Interviewer: What is the target, and where does the binder sit on it?

Designer: It is a TonB C-terminal domain-containing protein from an unclassified Sphingomonas. The site consists mostly of two loop segments, with the end of a strand alongside. All structures and binding effects here are computed, and only experiments could confirm them.

Interviewer: The target sequence is: MICSMIAPALLAAACAELPPQPVTAGVRLHHWTRTGPLRLRADKVVEDSRCPMNARCIHAGRAIVRVTIRDGRKPRSLDLTLGEPARVGGWTVTLVAVSPEKMAGQQRPPAPYRFAFQVSR

The starting minibinder is: GVDFSSPRNLIAFPRKDGSYLVFPASDDLAELRRLLEEALAYFRREGDERAIRIVEETLASGDYAFFQ

Predicted structure:
Amino acid sequence: MICSMIAPALLAAACAELPPQPVTAGVRLHHWTRTGPLRLRADKVVEDSRCPMNARCIHAGRAIVRVTIRDGRKPRSLDLTLGEPARVGGWTVTLVAVSPEKMAGQQRPPAPYRFAFQVSR
Amino acid sequence: GVDFSSPRNLIAFPRKDGSYLVFPASDDLAELRRLLEEALAYFRREGDERAIRIVEETLASGDYAFFQ
Repeated sequence: MICSMIAPALLAAACAELPPQPVTAGVRLHHWTRTGPLRLRADKVVEDSRCPMNARCIHAGRAIVRVTIRDGRKPRSLDLTLGEPARVGGWTVTLVAVSPEKMAGQQRPPAPYRFAFQVSR
Repeated sequence: GVDFSSPRNLIAFPRKDGSYLVFPASDDLAELRRLLEEALAYFRREGDERAIRIVEETLASGDYAFFQ
């Protein structure tokens, strides 16, 4: 699509024939959501060692979220690592975002966690 | 002032509880080695096996690449 960008092109393109890859953002802990053919629930943040925005780190860190996934069959539990695709029942499920970002040295609690998931073949 | 929204003069090591062990950043290799050794001692006391392994590997390599 032409990247001149703005509202008229978006209106035309948004009505067009290309289905987006299913991405669901803003997902809360313990809430079910649908992403493409799958229902997902984020159950726990197993690890969040991401490098804080206000520091340098000797390793990139990672975020690992335990999820329950249903595709109309028995639920399955697995751990998703941010940015690492996982195969589930013929589908590829990726945790593509975790907010808020981490900050070192802050004493106030951040906003609650929000997740984004993508499902593709 | 300090800008918490951009990289700054801190080096951070994630702890298990989601907080950080922080140090002033340095470009002096001898100082970086000292802070890495201090971090290693800290994580050994906590029993944080993953952090121990990462710091040990960094010390052994001598290549102190930093990430965002």

How do they meet?

Designer: The binder's first strand pairs with the backbone of target Arg56, while its Phe13, Ile54, Thr58 and Phe66 gather around target Ile58. Binder Tyr20 lies against target Pro52, Lys102 and Ala104. Each variant is compared with the template, meaning the best design so far.

Interviewer: Binder Arg8, in a loop, grazes target Asn54, Ala55 and Arg56. What does R8M do?

Designer: The substitution is predicted to be neutral, so the template stays. Methionine only brushes Asn54, suggesting that arginine's light contacts contribute little.

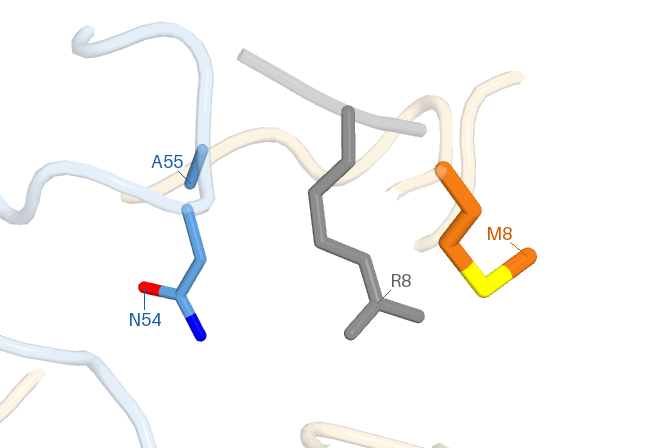
R8M beside target Asn54 and Ala55, with the old side chain gray, the new one orange and target residues blue. Each close-up shows one of several predicted models, with close polar atoms joined by dashes; only those that persist from model to model count as bonds in the text.

Interviewer: And S6N? That loop serine just reaches target Asn54.

Designer: The variant is predicted to bind worse and is dropped. It has no reliable placement, and serine's faint contact doesn't explain why.

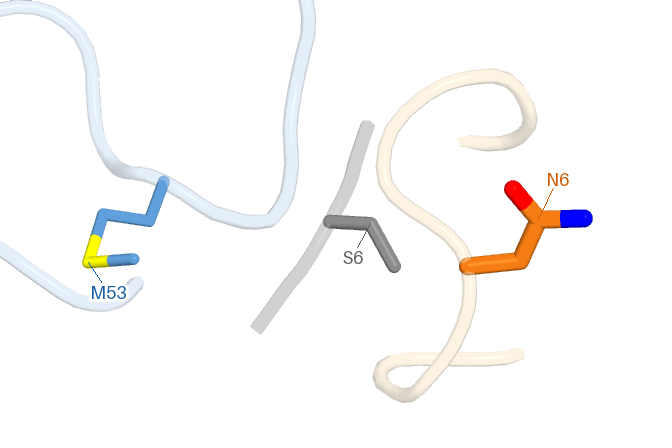
S6N overlaid on the template's pose, near target Met53.

Interviewer: Take D3E, L10F and Q68W together. Binder Asp3 has no steady contact, Leu10 rests on target Ala55 and pairs with Arg56's backbone, and Gln68 skims target Cys51, Pro52, Met53 and Ala55.

Designer: They are predicted to be very damaging, leaving the binding arrangement uncertain. Two larger aromatic side chains may crowd the target loop, but no single substitution can be blamed.

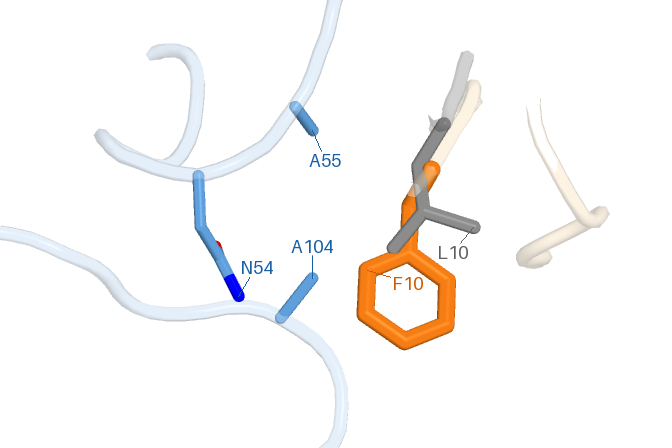
L10F with target Asn54, Ala55 and Ala104.

Interviewer: What about L10M, A12T and I54T? Like Leu10, binder Ala12 pairs with target Arg56, and it also touches Pro52. Binder Ile54, in the second helix, meets target Ile58 and His59.

Designer: This variant is predicted to bind far worse, with no dependable docking. Threonine might be cramped at 12 or too polar at 54, though the effects can't be separated.

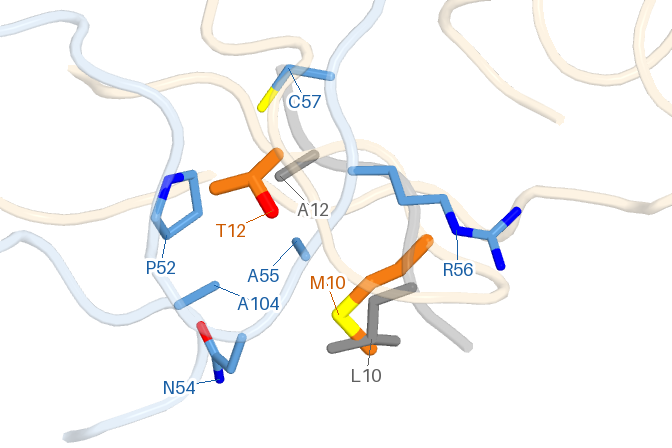
L10M and A12T overlaid on the template's pose, with target Pro52, Asn54, Ala55, Arg56, Cys57 and Ala104.

Interviewer: How do G18A and Q68L fare? Binder Gly18, in the second strand, hydrogen-bonds through its backbone to target Lys102, and Gln68 makes those glancing contacts.

Designer: The pair is predicted to be deleterious, and its position on the target is unclear. Alanine may restrict a backbone shape that glycine allows, or the polar terminal side chain may be missed.

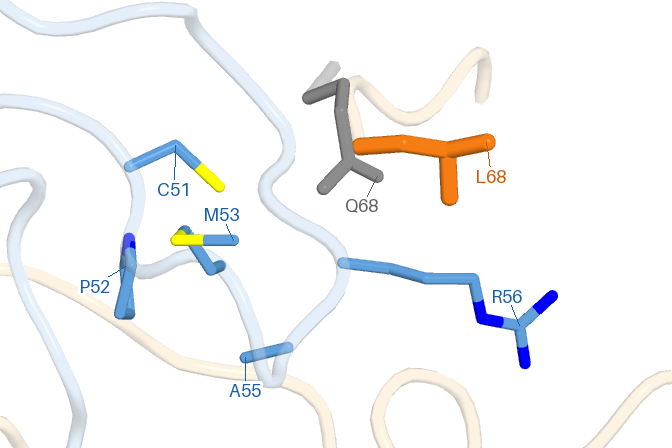
Q68L with target Cys51, Pro52, Met53, Ala55 and Arg56.

Interviewer: Binder Phe4, in a loop, leans on target Met103. What happens with F4H?

Designer: It is predicted to be tolerated, with no gain, so we keep the starting design. Histidine makes no lasting contact, which suggests the Met103 contact is dispensable.

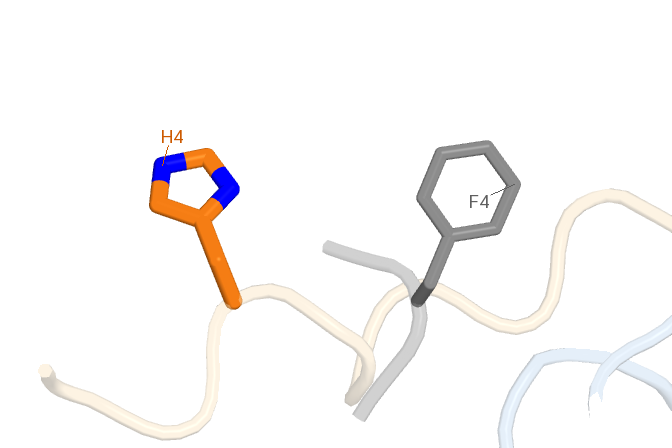
F4H with the old binder overlaid on the new pose and no target residue close enough to draw.

Interviewer: Binder Arg50, in the second helix, sits near the like charge of target Arg62. What of R50S?

Designer: Serine is predicted to be highly deleterious, and no trustworthy complex emerges. Charge repulsion alone would suggest the opposite, so the long arginine may supply packing or support the helix.

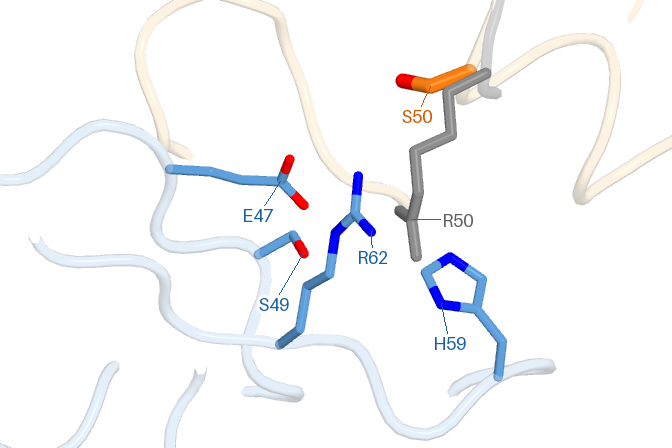
R50S overlaid on the template's pose, with target Glu47, Ser49, His59 and Arg62.

Interviewer: Consider L10V, I11Y and F67H. Binder Leu10 rests on target Ala55, Ile11 grazes Arg56, and Phe67, near the chain's end, pairs with Cys57's backbone and touches Ile58.

Designer: This variant is predicted to bind better and becomes the template. Val10 and His67 preserve those contacts, Tyr11 lies against target Arg56, and binder Pro7 now meets target Asn54 and Ala55. Valine suits strands and aromatic rings suit arginine's flat charged group, so either could help, but the credit is shared.

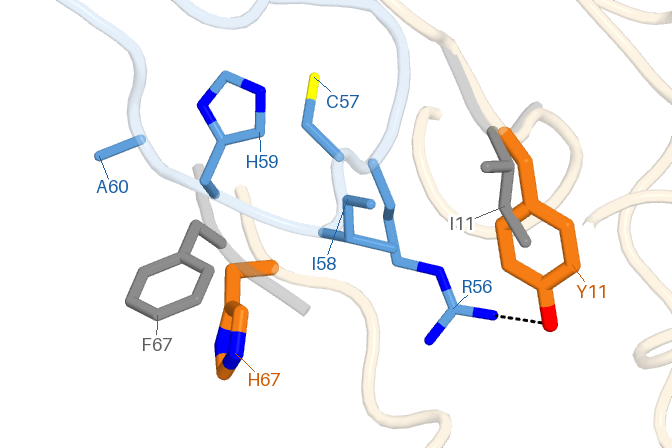
F67H and I11Y with target Arg56, Cys57, Ile58, His59 and Ala60.

Interviewer: And P14L with T58I? Binder Pro14, in the first strand, contacts target Ser49, while helical Thr58 now only brushes target Ile58.

Designer: Together they are predicted to be severely damaging, and the placement becomes unreliable. Losing proline's rigidity or adding bulk could upset the fit.

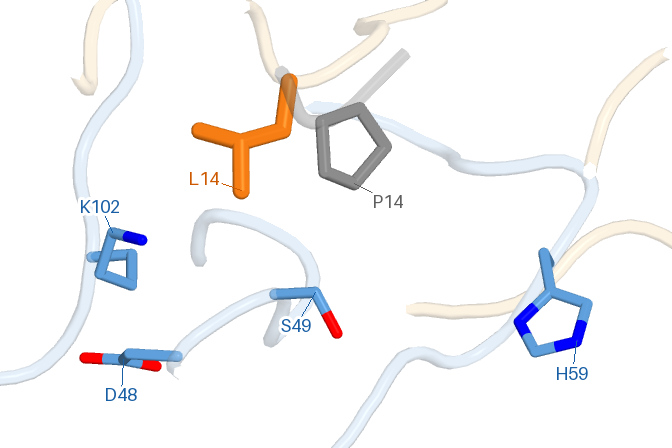
P14L with target Asp48, Ser49, His59 and Lys102.

Interviewer: Binder Ile52, in the second helix, has no steady target contact. Does I52A matter?

Designer: It is predicted to be neutral and isn't retained. Alanine stays clear of the target too, and probably suits the helix well enough.

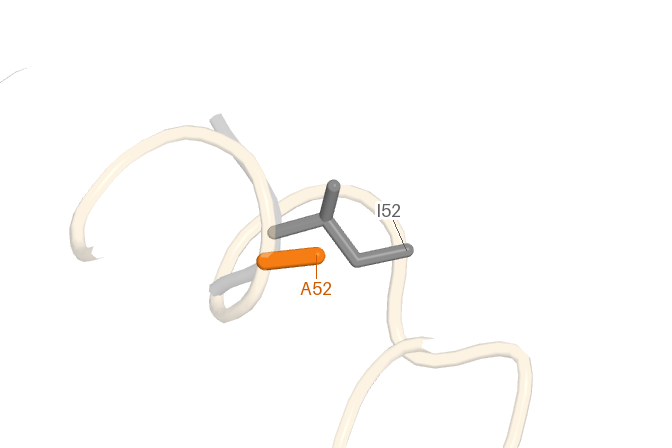
I52A, with no target residue close enough to draw.

Interviewer: What about A25N, at a binder loop position that lightly touches target Arg56?

Designer: That variant is predicted to bind much worse. Asparagine has no consistent target contact, but losing so light a touch hardly explains the drop. The binder's own loop may need a small residue.

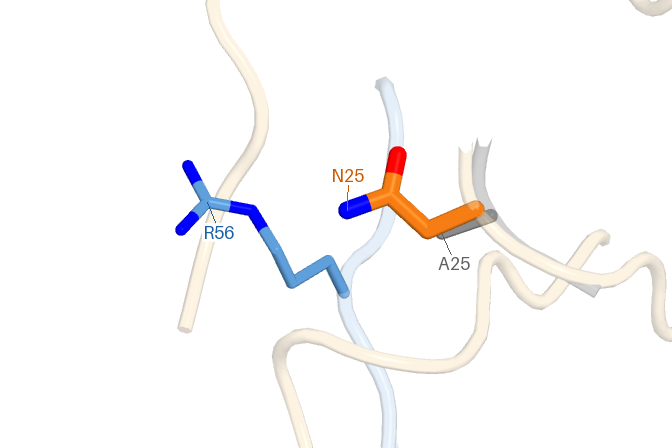
A25N near target Arg56.

Interviewer: Now F4L, Y11A and R50K. In this template, binder Phe4 contacts target Asn54, Ala104 and Gly105, and Tyr11 lies on Arg56. Binder Arg50 rests against target Arg62 and forms a salt bridge with Glu47.

Designer: The combination is predicted to be strongly deleterious, with no convincing docked arrangement. Two aromatic rings disappear, and lysine keeps arginine's charge without its shape. Any of these could matter.

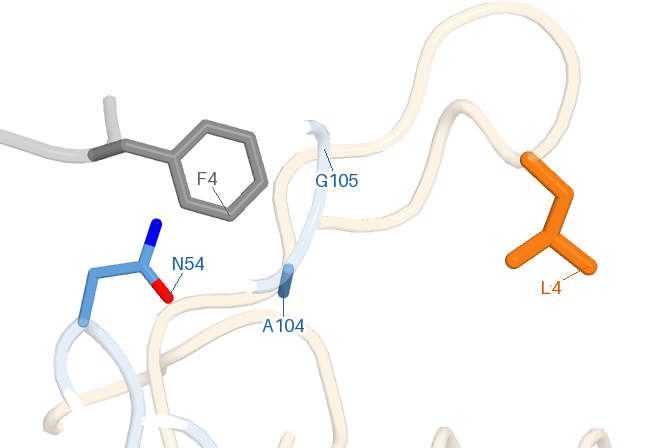
F4L overlaid on the template's pose, with target Asn54, Ala104 and Gly105.

Interviewer: Binder Val2, in the opening loop, makes no regular contact with the target. How does V2I do?

Designer: It is predicted to be advantageous and joins the template. Isoleucine makes no steady contact either, and binder Phe4 loses its contact with target Asn54, so the contacts don't account for the gain.

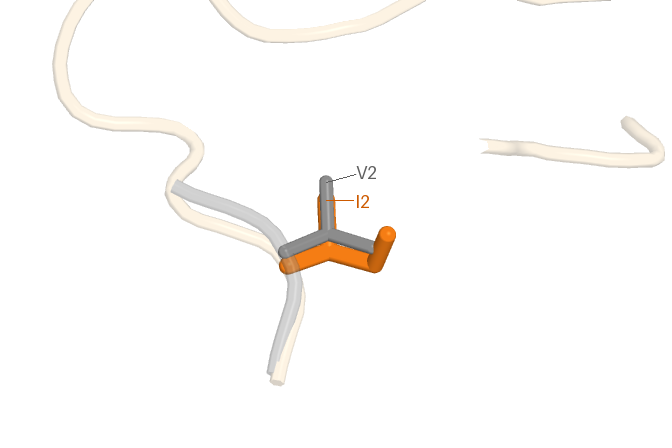
V2I, with no target residue near enough to be shown.

Interviewer: What of F4L with A65E? Binder Phe4 covers target Ala104 and Gly105, and Ala65, in a loop, skims target Cys57 and Ile58.

Designer: The variant is predicted to bind far worse. Leu4 reaches only Ala104, while Glu65 keeps the faint contacts. Reduced packing or a charge beside nonpolar residues could be responsible.

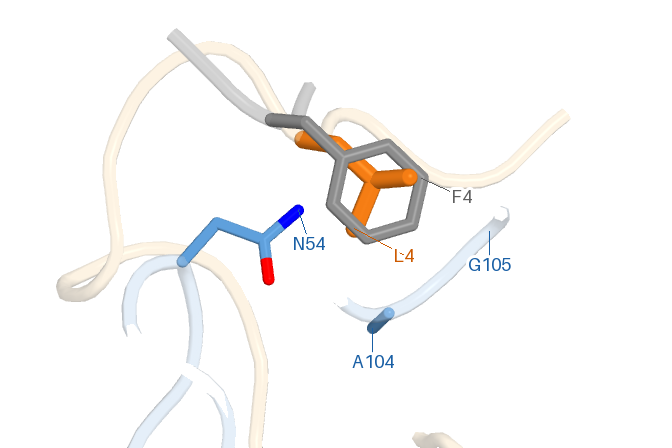
F4L with target Asn54, Ala104 and Gly105.

Interviewer: And F4L with F66L, where the neighboring binder Phe66 spans target Arg56, Cys57 and Ile58?

Designer: This pairing is predicted to be very damaging. Leu4 again keeps only Ala104, and Leu66 only Ile58. Binder Leu36 and His67 gain contacts with target Ile58 and Ala60 respectively, but apparently these can't replace the broad rings.

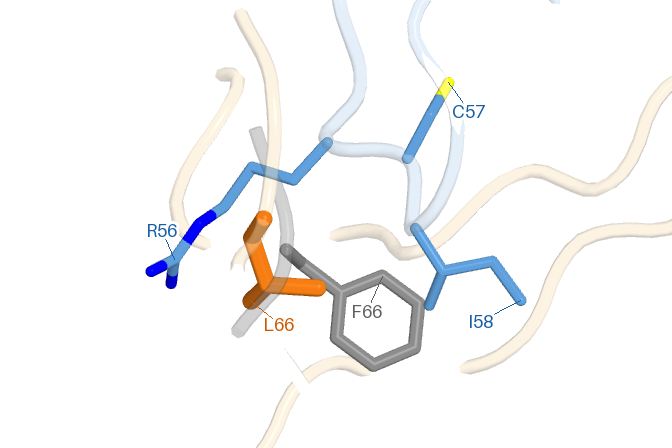
F66L with target Arg56, Cys57 and Ile58.

Interviewer: Suppose F4L accompanies R8H, with binder Arg8 just grazing target Arg56.

Designer: Again the variant is predicted to bind much worse. His8 also grazes Arg56, and Leu4 misses Gly105. Recurring losses cast suspicion on leucine, though it never appears alone, and histidine at 4 is tolerated in the starting design.

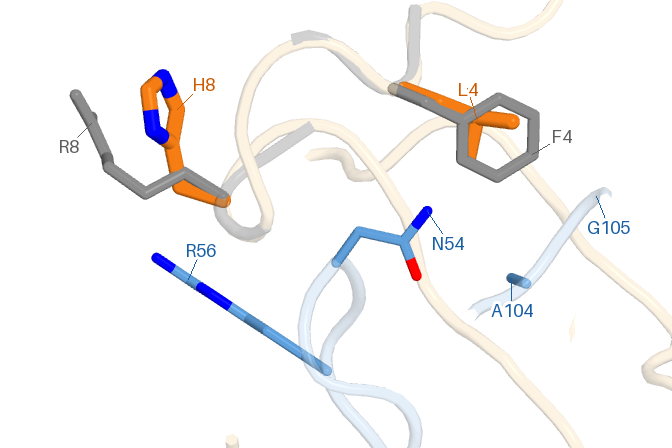
F4L and R8H with target Asn54, Arg56, Ala104 and Gly105.

Interviewer: How about R8N with E46A? Binder Arg8 has that faint contact, and Glu46, in the first helix, has no steady one.

Designer: The pair is predicted to be beneficial and is carried forward. Asn8 hydrogen-bonds to target Arg56, while Ala46 stays off the interface. A neutral polar group plausibly suits arginine better than another positive charge, though E46A may contribute.

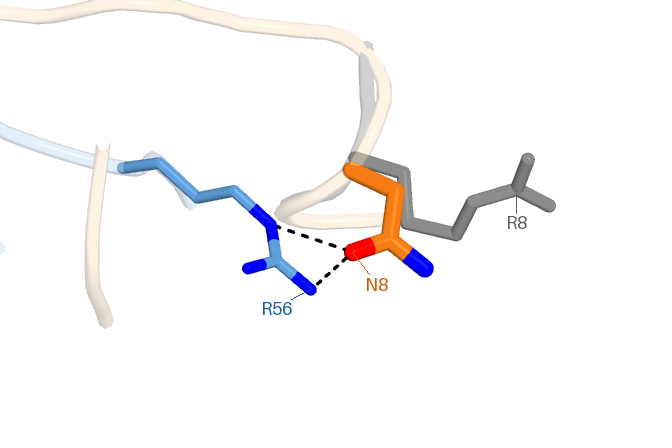
R8N with target Arg56.

Interviewer: Which design is best overall?

Designer: That one, carrying V2I, R8N, L10V, I11Y, E46A and F67H. It is predicted to bind far better than the start, with a confidently modelled interface. Its sequence is: GIDFSSPNNVYAFPRKDGSYLVFPASDDLAELRRLLEEALAYFRRAGDERAIRIVEETLASGDYAFHQ

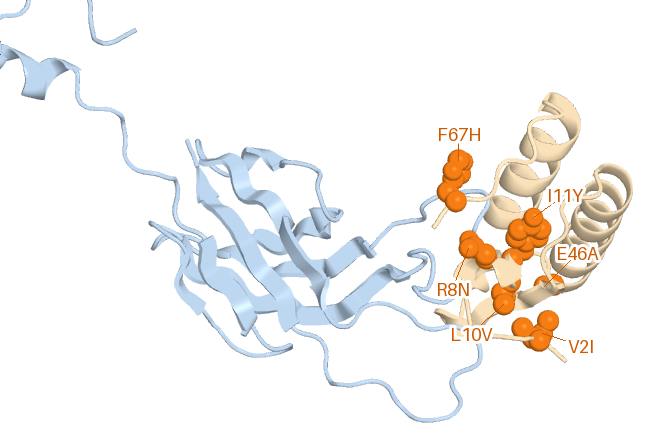
The final complex, with the target pale blue, the binder pale orange and side chains that differ from the start as orange spheres.

Interviewer: So what does this target want from a binder?

Designer: The predictions favor backbone pairing from binder Val10 and Ala12 to target Arg56, and from His67 to Cys57. Around target Ile58 they favor largely nonpolar packing from binder Phe13, Ile54, Thr58 and Phe66. Binder Tyr20 supplies a ring and hydrogen bonds, to target Lys102 and the backbone of target Arg50. The favored binder also has a hydrogen-bonding asparagine at 8, tyrosine at 11 and a polar glutamine at 68.

They argue against serine at binder position 50, despite its arginine's like-charged neighbor, and against asparagine at 6 or 25. More tentatively, since the evidence comes from combinations, they favor keeping binder Pro14 and Gly18, avoiding leucine at 4 and 66, and keeping side chains compact at 10 and 12.